Side-chain replacements in a minibinder designed against a BrnT family toxin

The target was a BrnT family toxin from Methanomicrobia, possibly a single domain of the protein. Its binding site lay near the N terminus, across a strand and the neighboring helices and loops.

Target sequence: MIQISNKTFRYTKTARDQIALYSIDPYWLKERIKEEEWKRKGKTNEFQVSFIRRGAVYTIRVADYEDYILIISIHKTTSRKRIKEVRRGD

Starting binder, 73 residues: QPPPAGATPAQRRLRELVEEARERLARLRASPGGSRRRAYAMAAALQVLEEKAQEPNPFSEAELDEFRREIRQ

Predicted complex (target, then binder):
């Protein structure tokens, strides 16, 4: 459950399309996700990771499986409220 | 689950697909006026294939076919 450093990464087709849409380097993205705090969402093996890039908040839904990490979706927003929340660590 | 002692047919197909994706990405990046969005999509798919190639268990044939169609679009 805990350590992501040894796990391979997978991306859903949706996430790969979003990487293309937002012009995100997937190798940089992998490293950024590993460095950020993972916040548990719901009662499953799902988490959210958020960071600011080029003036926008990106919120990544990830699922933690035994042998791999699945990147489910990537959401982008320029909401001022959301930016302030992420800057505060919320 | 036995580690690969040598390349299985599925592992060979995965490695071939990795190489094909690498070649296609290189061509996209070298093309004047090439699609930037297509290149990012290819890079994301390539990363998944490369990551899987480091694992002992290959993708299923159906999964390989899905990726093959994706990189050839």
């Amino acid at each position: 459950m805990i350590q992501i450093s040894n796990k391979t990464f997978r991306y859903t087709k949706t996430a790969r399309d979003q990487i293309a849409l937002y012009s995100i380097d997937p190798y940089w993205l992998k490293e950024r996700i590993k460095e950020e705090e993972w916040k548990r969402k719901g009662k499953t093996n799902e988490f959210q990771v958020s960071f600011i890039r080029r003036g926008a908040v990106y919120t990544i839904r990830v699922a933690d499986y035994e042998d791999y990490i699945l990147i489910i979706s990537i959401h982008k927003t320029t909401s001022r409220k959301r930016i302030k929340e992420v800057r505060r660590g919320d | 689950q036995p580690p690969p002692a040598g390349a299985t047919p599925a592992q060979r197909r995965l490695r071939e697909l990795v190489e094909e994706a690498r070649e296609r990405l290189a061509r996209l990046r070298a093309s004047p006026g090439g699609s930037r969005r297509r290149a990012y999509a290819m890079a994301a798919a390539l990363q998944v294939l490369e990551e899987k190639a480091q694992e002992p268990n290959p993708f299923s044939e159906a999964e390989l076919d899905e990726f093959r169609r994706e990189i050839r679009q």

The target's strand presented Thr8, Phe9, Arg10 and Tyr11. The rest of the site combined nonpolar residues, including Ile19, Ala20, Ile24 and Pro26, with Tyr27 and the basic Lys13, Arg16 and Lys30. The binder met this surface mainly through its second helix, with further contacts from the following loop and third helix. Each trial altered the working design, the best obtained up to that point, and was compared with it. All structures and binding effects were computed and would need confirmation by experiment.

Trial 1 made the replacement E55D in the binder's loop, where Glu55 hydrogen-bonded to and lay against target Thr8 and formed a salt bridge with Arg10. Checked in silico, it looked like a severe downgrade. No reliable complex emerged, perhaps because aspartate, which keeps the charge but is one methylene shorter, could not reach the same partners.

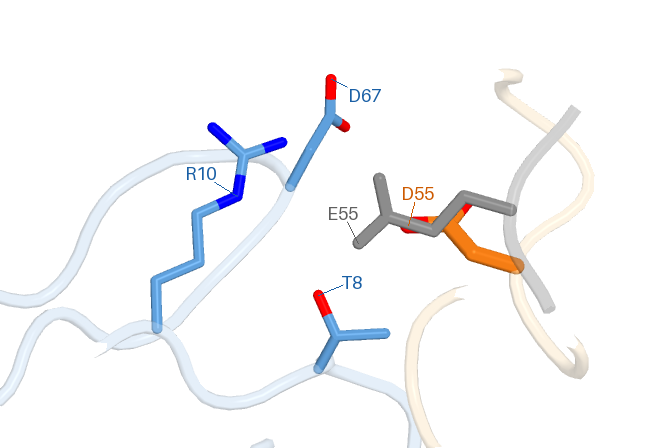
E55D is shown with the old side chain in gray, the new one in orange, and target Thr8, Arg10 and Asp67 in blue. Throughout, dashed lines are the polar contacts of just the one model drawn; the discussion ignores those that don't recur across predictions.

Trial 2 introduced A45L in the second helix, where Ala45 only grazed target Arg16. With this replacement, binding was predicted to weaken greatly. The binder could not be placed with confidence, and leucine may have fitted poorly beside the arginine.

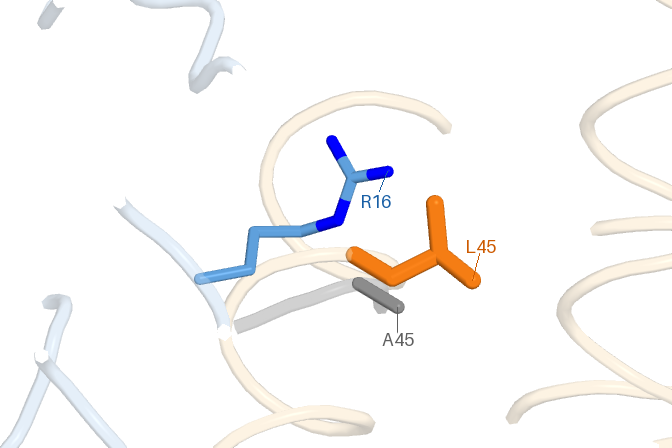
A45L is shown beside target Arg16.

Trial 3 tested E51I. Binder Glu51 rested on target Thr8, hydrogen-bonded to the Phe9 backbone and paired with Lys30. When E51I was applied, the modelled association became far weaker. No dependable binding mode remained, consistent with isoleucine being unable to supply either polar interaction.

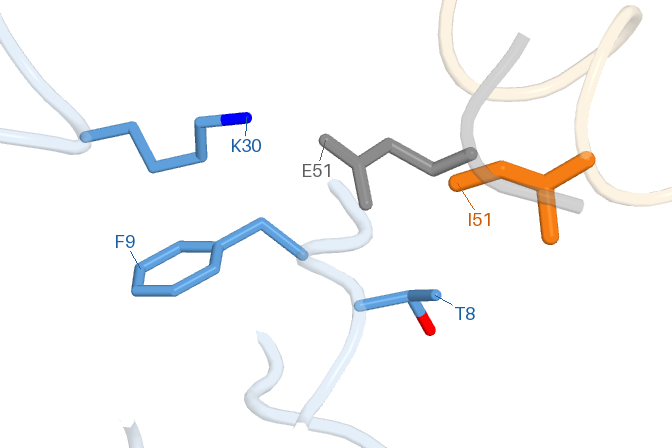
E51I is shown with target Thr8, Phe9 and Lys30.

Trial 4 made Y40L, at a binder tyrosine lying against target Ala20, Ser23 and Ile24. In a word, the prediction was neutral, and Tyr40 was kept. Leucine still touched Ala20 and Ser23 but not Ile24, and binder Gln47 lost its hydrogen bond to the target's Pro26 backbone. A smaller hydrophobic group apparently covered this patch adequately.

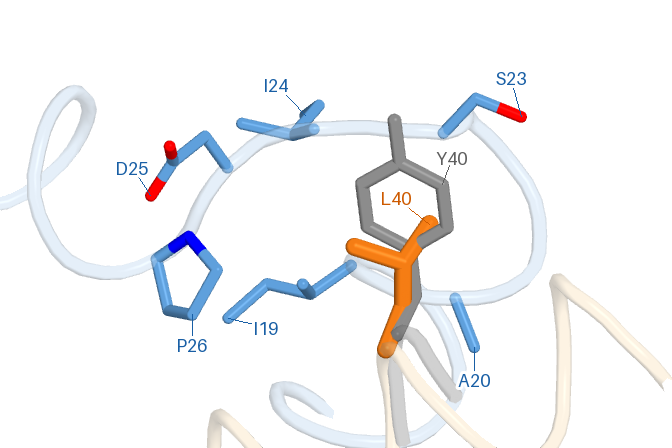
Y40L is shown with target Ala20, Ser23, Ile24 and their neighbors.

Trial 5 combined L46I and Q47Y. Binder Leu46 scarcely reached target Tyr27, whereas Gln47 nestled among Tyr11, Pro26 and Tyr27, hydrogen-bonding to Tyr11 and the Pro26 backbone. According to the structural model, the pair sharply decreased binding and left the binder's position uncertain. A bulky ring in place of the closely fitted amide was a plausible cause, although the replacements were not separated.

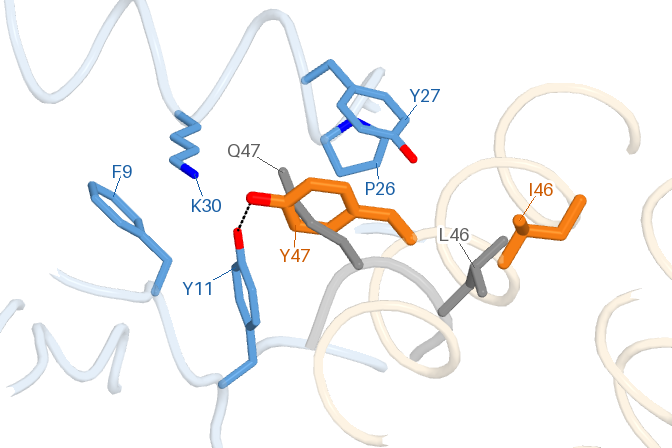
Q47Y and L46I are shown with target Phe9, Tyr11, Pro26, Tyr27 and Lys30.

Trial 6 introduced M42Q at a second-helix methionine that had no persistent contact with the target. The variant was predicted to perform better than the working design and took its place. Gln42 made no lasting contact either, so the contacts did not explain the gain.

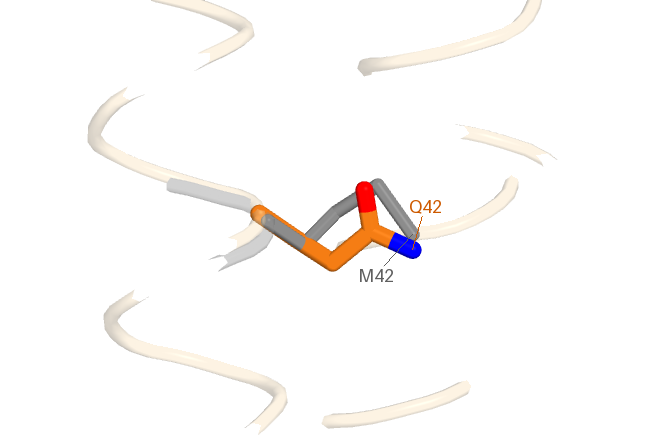
M42Q is shown with no target residue near enough to be drawn.

Trial 7 paired Y40N with E50V. Binder Tyr40 now lay against target Asp25 as well as Ala20, Ser23 and Ile24, while binder Glu50 hydrogen-bonded to target Tyr27. In silico, the pair appeared to be a major step down, with no well-defined complex. Reduced packing from asparagine, the inability of valine's side chain to hydrogen-bond, or both could have been responsible.

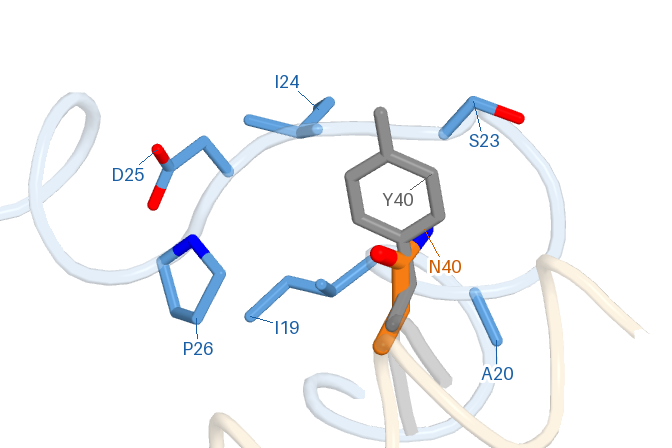
Y40N is shown superimposed on the earlier design's pose, with target Ala20, Ser23, Ile24 and Asp25.

Trial 8 made E70D in the third helix, where Glu70 touched target Lys13 and formed a salt bridge with Arg16. With aspartate introduced, binding was expected to weaken substantially. The model found no convincing arrangement, which suggested that the carboxylate needed the full reach of glutamate.

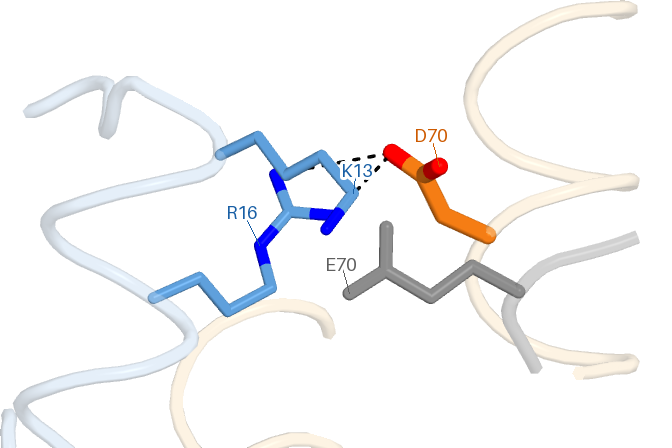
E70D is shown with target Lys13 and Arg16.

Trial 9 tested E55Q, at the loop glutamate that engaged target Thr8 and Arg10. When it was applied, predicted binding fell steeply, and the binder had no reliable placement. Glutamine preserves length but removes charge, so loss of the Arg10 salt bridge probably mattered in this design.

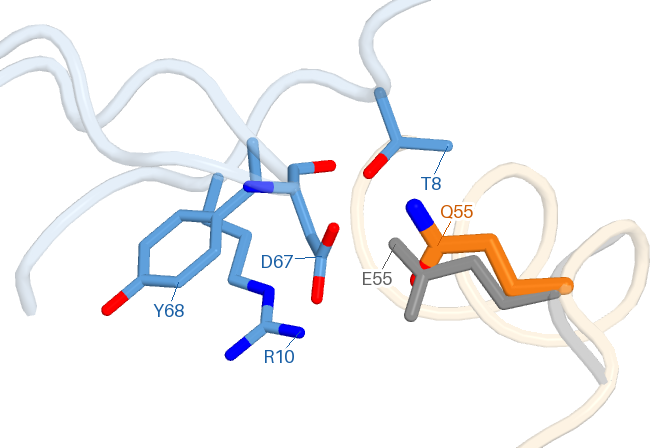
E55Q is shown overlaid on the earlier design's pose, with target Thr8, Arg10, Asp67 and Tyr68.

Trial 10 repeated A45L with Gln42 now present, binder Ala45 still only brushing target Arg16. Put briefly, the computed result was much worse. The complex was again unresolved, suggesting that the difficulty with leucine did not depend on which of the two residues occupied position 42.

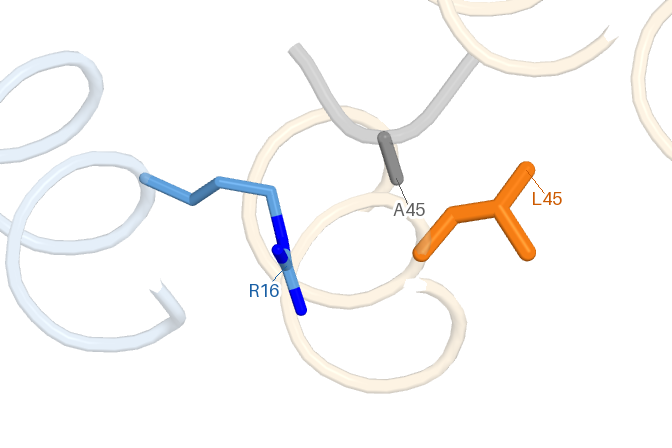
A45L is shown superimposed on the earlier design's pose, beside target Arg16.

Trial 11 made E51Q, at the binder glutamate linking target Thr8, the Phe9 backbone and Lys30. According to the model, it greatly decreased binding, and no trustworthy pose was found. Because glutamine has a similar size and can still hydrogen-bond, this result and that of E51I pointed to a need for negative charge near Lys30.

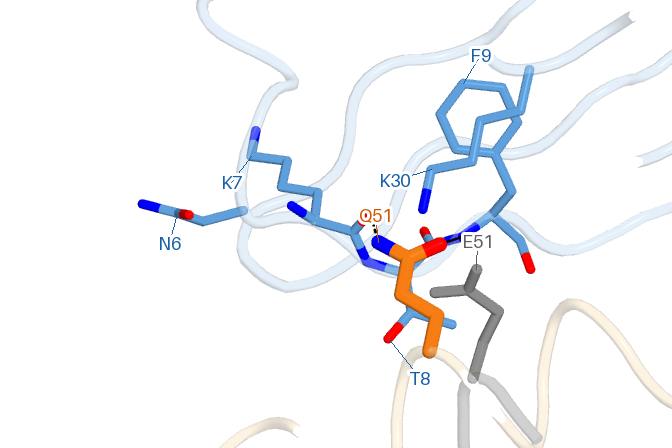
E51Q is shown with target Asn6, Lys7, Thr8, Phe9 and Lys30.

Trial 12 combined A45I and E55Q, changing the alanine near target Arg16 and the glutamate that held target Thr8 and Arg10. The variant was predicted to outperform the working design, and both replacements were carried forward. Ile45 packed against Arg16, while Gln55 only skimmed target Asn6 and Thr8. Binder Glu63 gained a salt bridge to Arg10, binder Glu70 added packing on Arg16, and binder Ala44 exchanged its contact with Arg16 for one with target Tyr11. Binder Arg37 and Tyr40 lost contact with target Leu21 and Ala20, respectively.

Since E55Q alone had fared badly in the same background, A45I made the difference when Gln55 was present, although it was never tested alone. Isoleucine branches closer to the backbone than leucine and may have better matched the aliphatic stem of Arg16. Glu63 plausibly compensated for the charge removed from the loop.

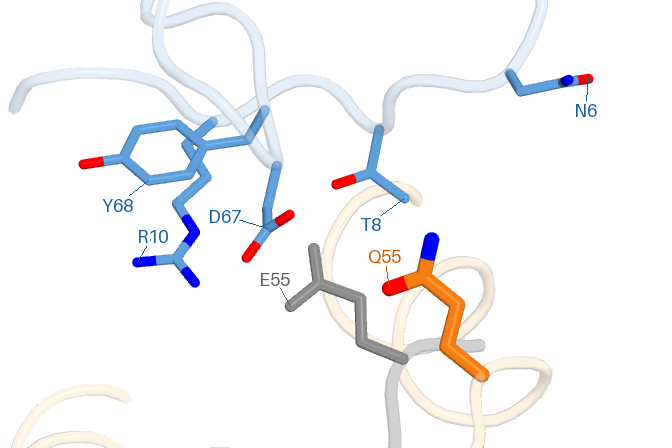
E55Q is shown with target Asn6, Thr8, Arg10, Asp67 and Tyr68.

Trial 13 introduced K52Q, at a binder lysine in marginal contact with target Thr8. Evaluated computationally, it looked like a large downgrade, leaving no credible docked structure. So slight a contact did not account for the result.

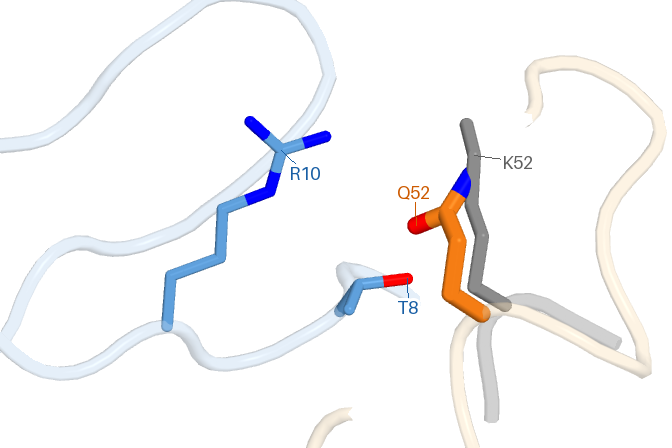
K52Q is shown with target Thr8 and Arg10.

Trial 14 paired E50G with Q55L. Binder Glu50 hydrogen-bonded to target Tyr27, and binder Gln55 lightly touched target Asn6 and Thr8. With both introduced, binding was predicted to weaken severely, and the interface could not be defined. Glycine removes the hydrogen-bonding group and tends to destabilize helices, but a contribution from Leu55 could not be excluded.

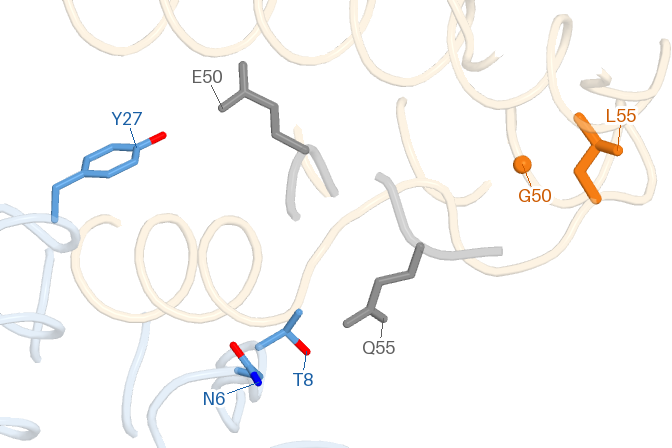
E50G and Q55L are shown overlaid on the earlier design's pose, with target Asn6, Thr8 and Tyr27.

Trial 15 tested E50K, changing only the binder's hydrogen-bond partner for target Tyr27. Once it was applied, the expected association was far weaker, with no settled binding mode. Lysine cannot accept a hydrogen bond from the tyrosine hydroxyl, and its positive charge may have been unwelcome at an already basic site.

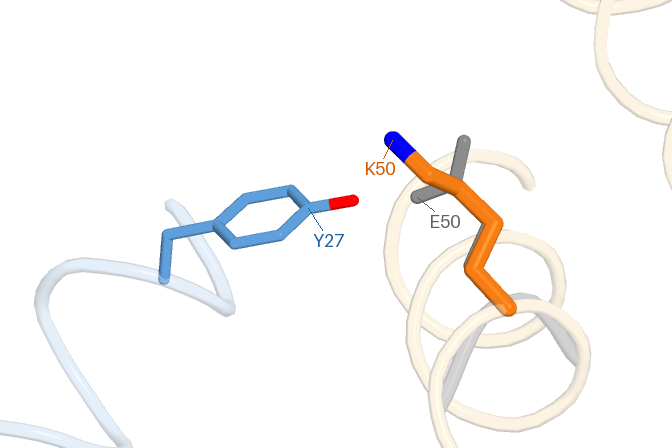
E50K is shown superimposed on the earlier design's pose, beside target Tyr27.

Trial 16 made V48S, where binder Val48 lay against target Arg10 and Tyr11. In a word, predicted binding was better, and the variant became the working design. Ser48 hydrogen-bonded to the target's Phe9 backbone, and binder Glu51 gained packing against target Lys30. The small hydroxyl side chain probably suited the exposed strand edge, whose polar backbone groups valine could not satisfy.

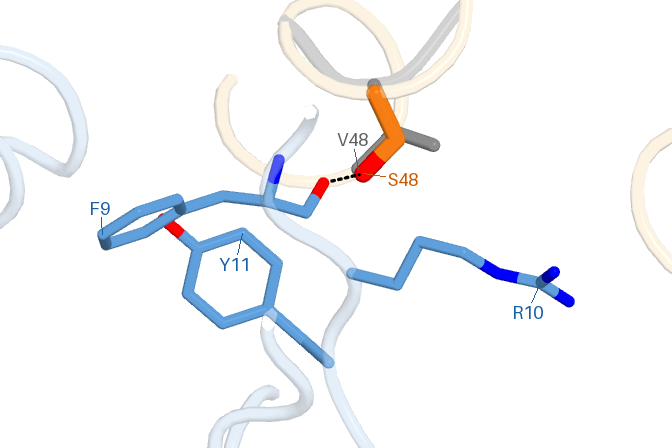
V48S is shown with target Phe9, Arg10 and Tyr11.

Trial 17 introduced E63V in the third helix, where Glu63 formed a salt bridge with target Arg10. The variant was computed to perform on par with the working design and was not adopted. Val63 hardly reached Arg10, implying that the salt bridge was dispensable by this stage, whatever its earlier role.

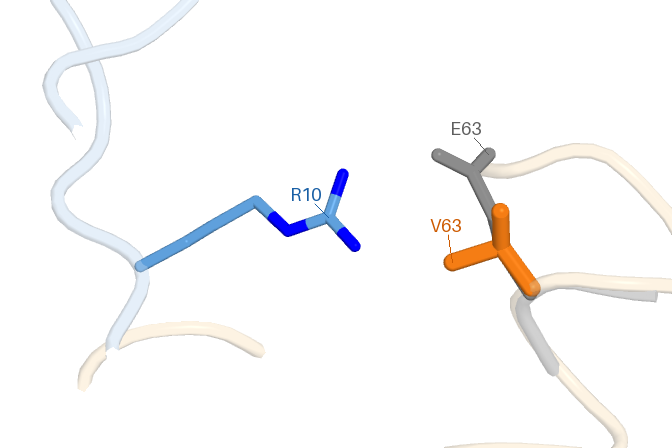
E63V is shown beside target Arg10.

The best design overall came from trial 16 and carried M42Q, A45I, V48S and E55Q. It was predicted to bind far better than the starting binder, and its interface was modelled with confidence.

Final binder sequence: QPPPAGATPAQRRLRELVEEARERLARLRASPGGSRRRAYAQAAILQSLEEKAQQPNPFSEAELDEFRREIRQ

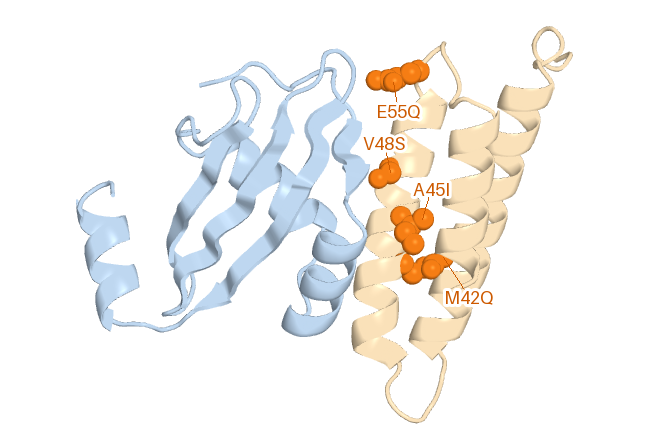
The final complex is shown with the target in pale blue, the binder in pale orange and the side chains that differ from the start as orange spheres.

Taken together, the predictions favored a second helix with closely matched polar groups. These were a small hydroxyl at binder position 48 for the target's Phe9 backbone, glutamate at 51 for that backbone and Lys30, and glutamate at 50 for Tyr27. Binder Gln47, hydrogen-bonded to target Tyr11 and the Pro26 backbone, also appeared central, although it was changed only as part of a pair. Around target Arg16, the favored arrangement was isoleucine at binder position 45, accompanied by Gln55 in the loop, and glutamate at 70. Binder Ala43 and Ala44, never varied, covered target Pro26, while position 40 accepted tyrosine or leucine and position 63 glutamate or valine. Glutamine was preferred at 42 and lysine at 52, for reasons the contacts did not reveal.

The predictions disfavored shortening binder Glu55 or Glu70 to aspartate, neutralizing Glu51, reversing the charge at 50 and placing leucine at 45. Removing the charge at 55 was tolerated only alongside Ile45, so those two positions were best judged together.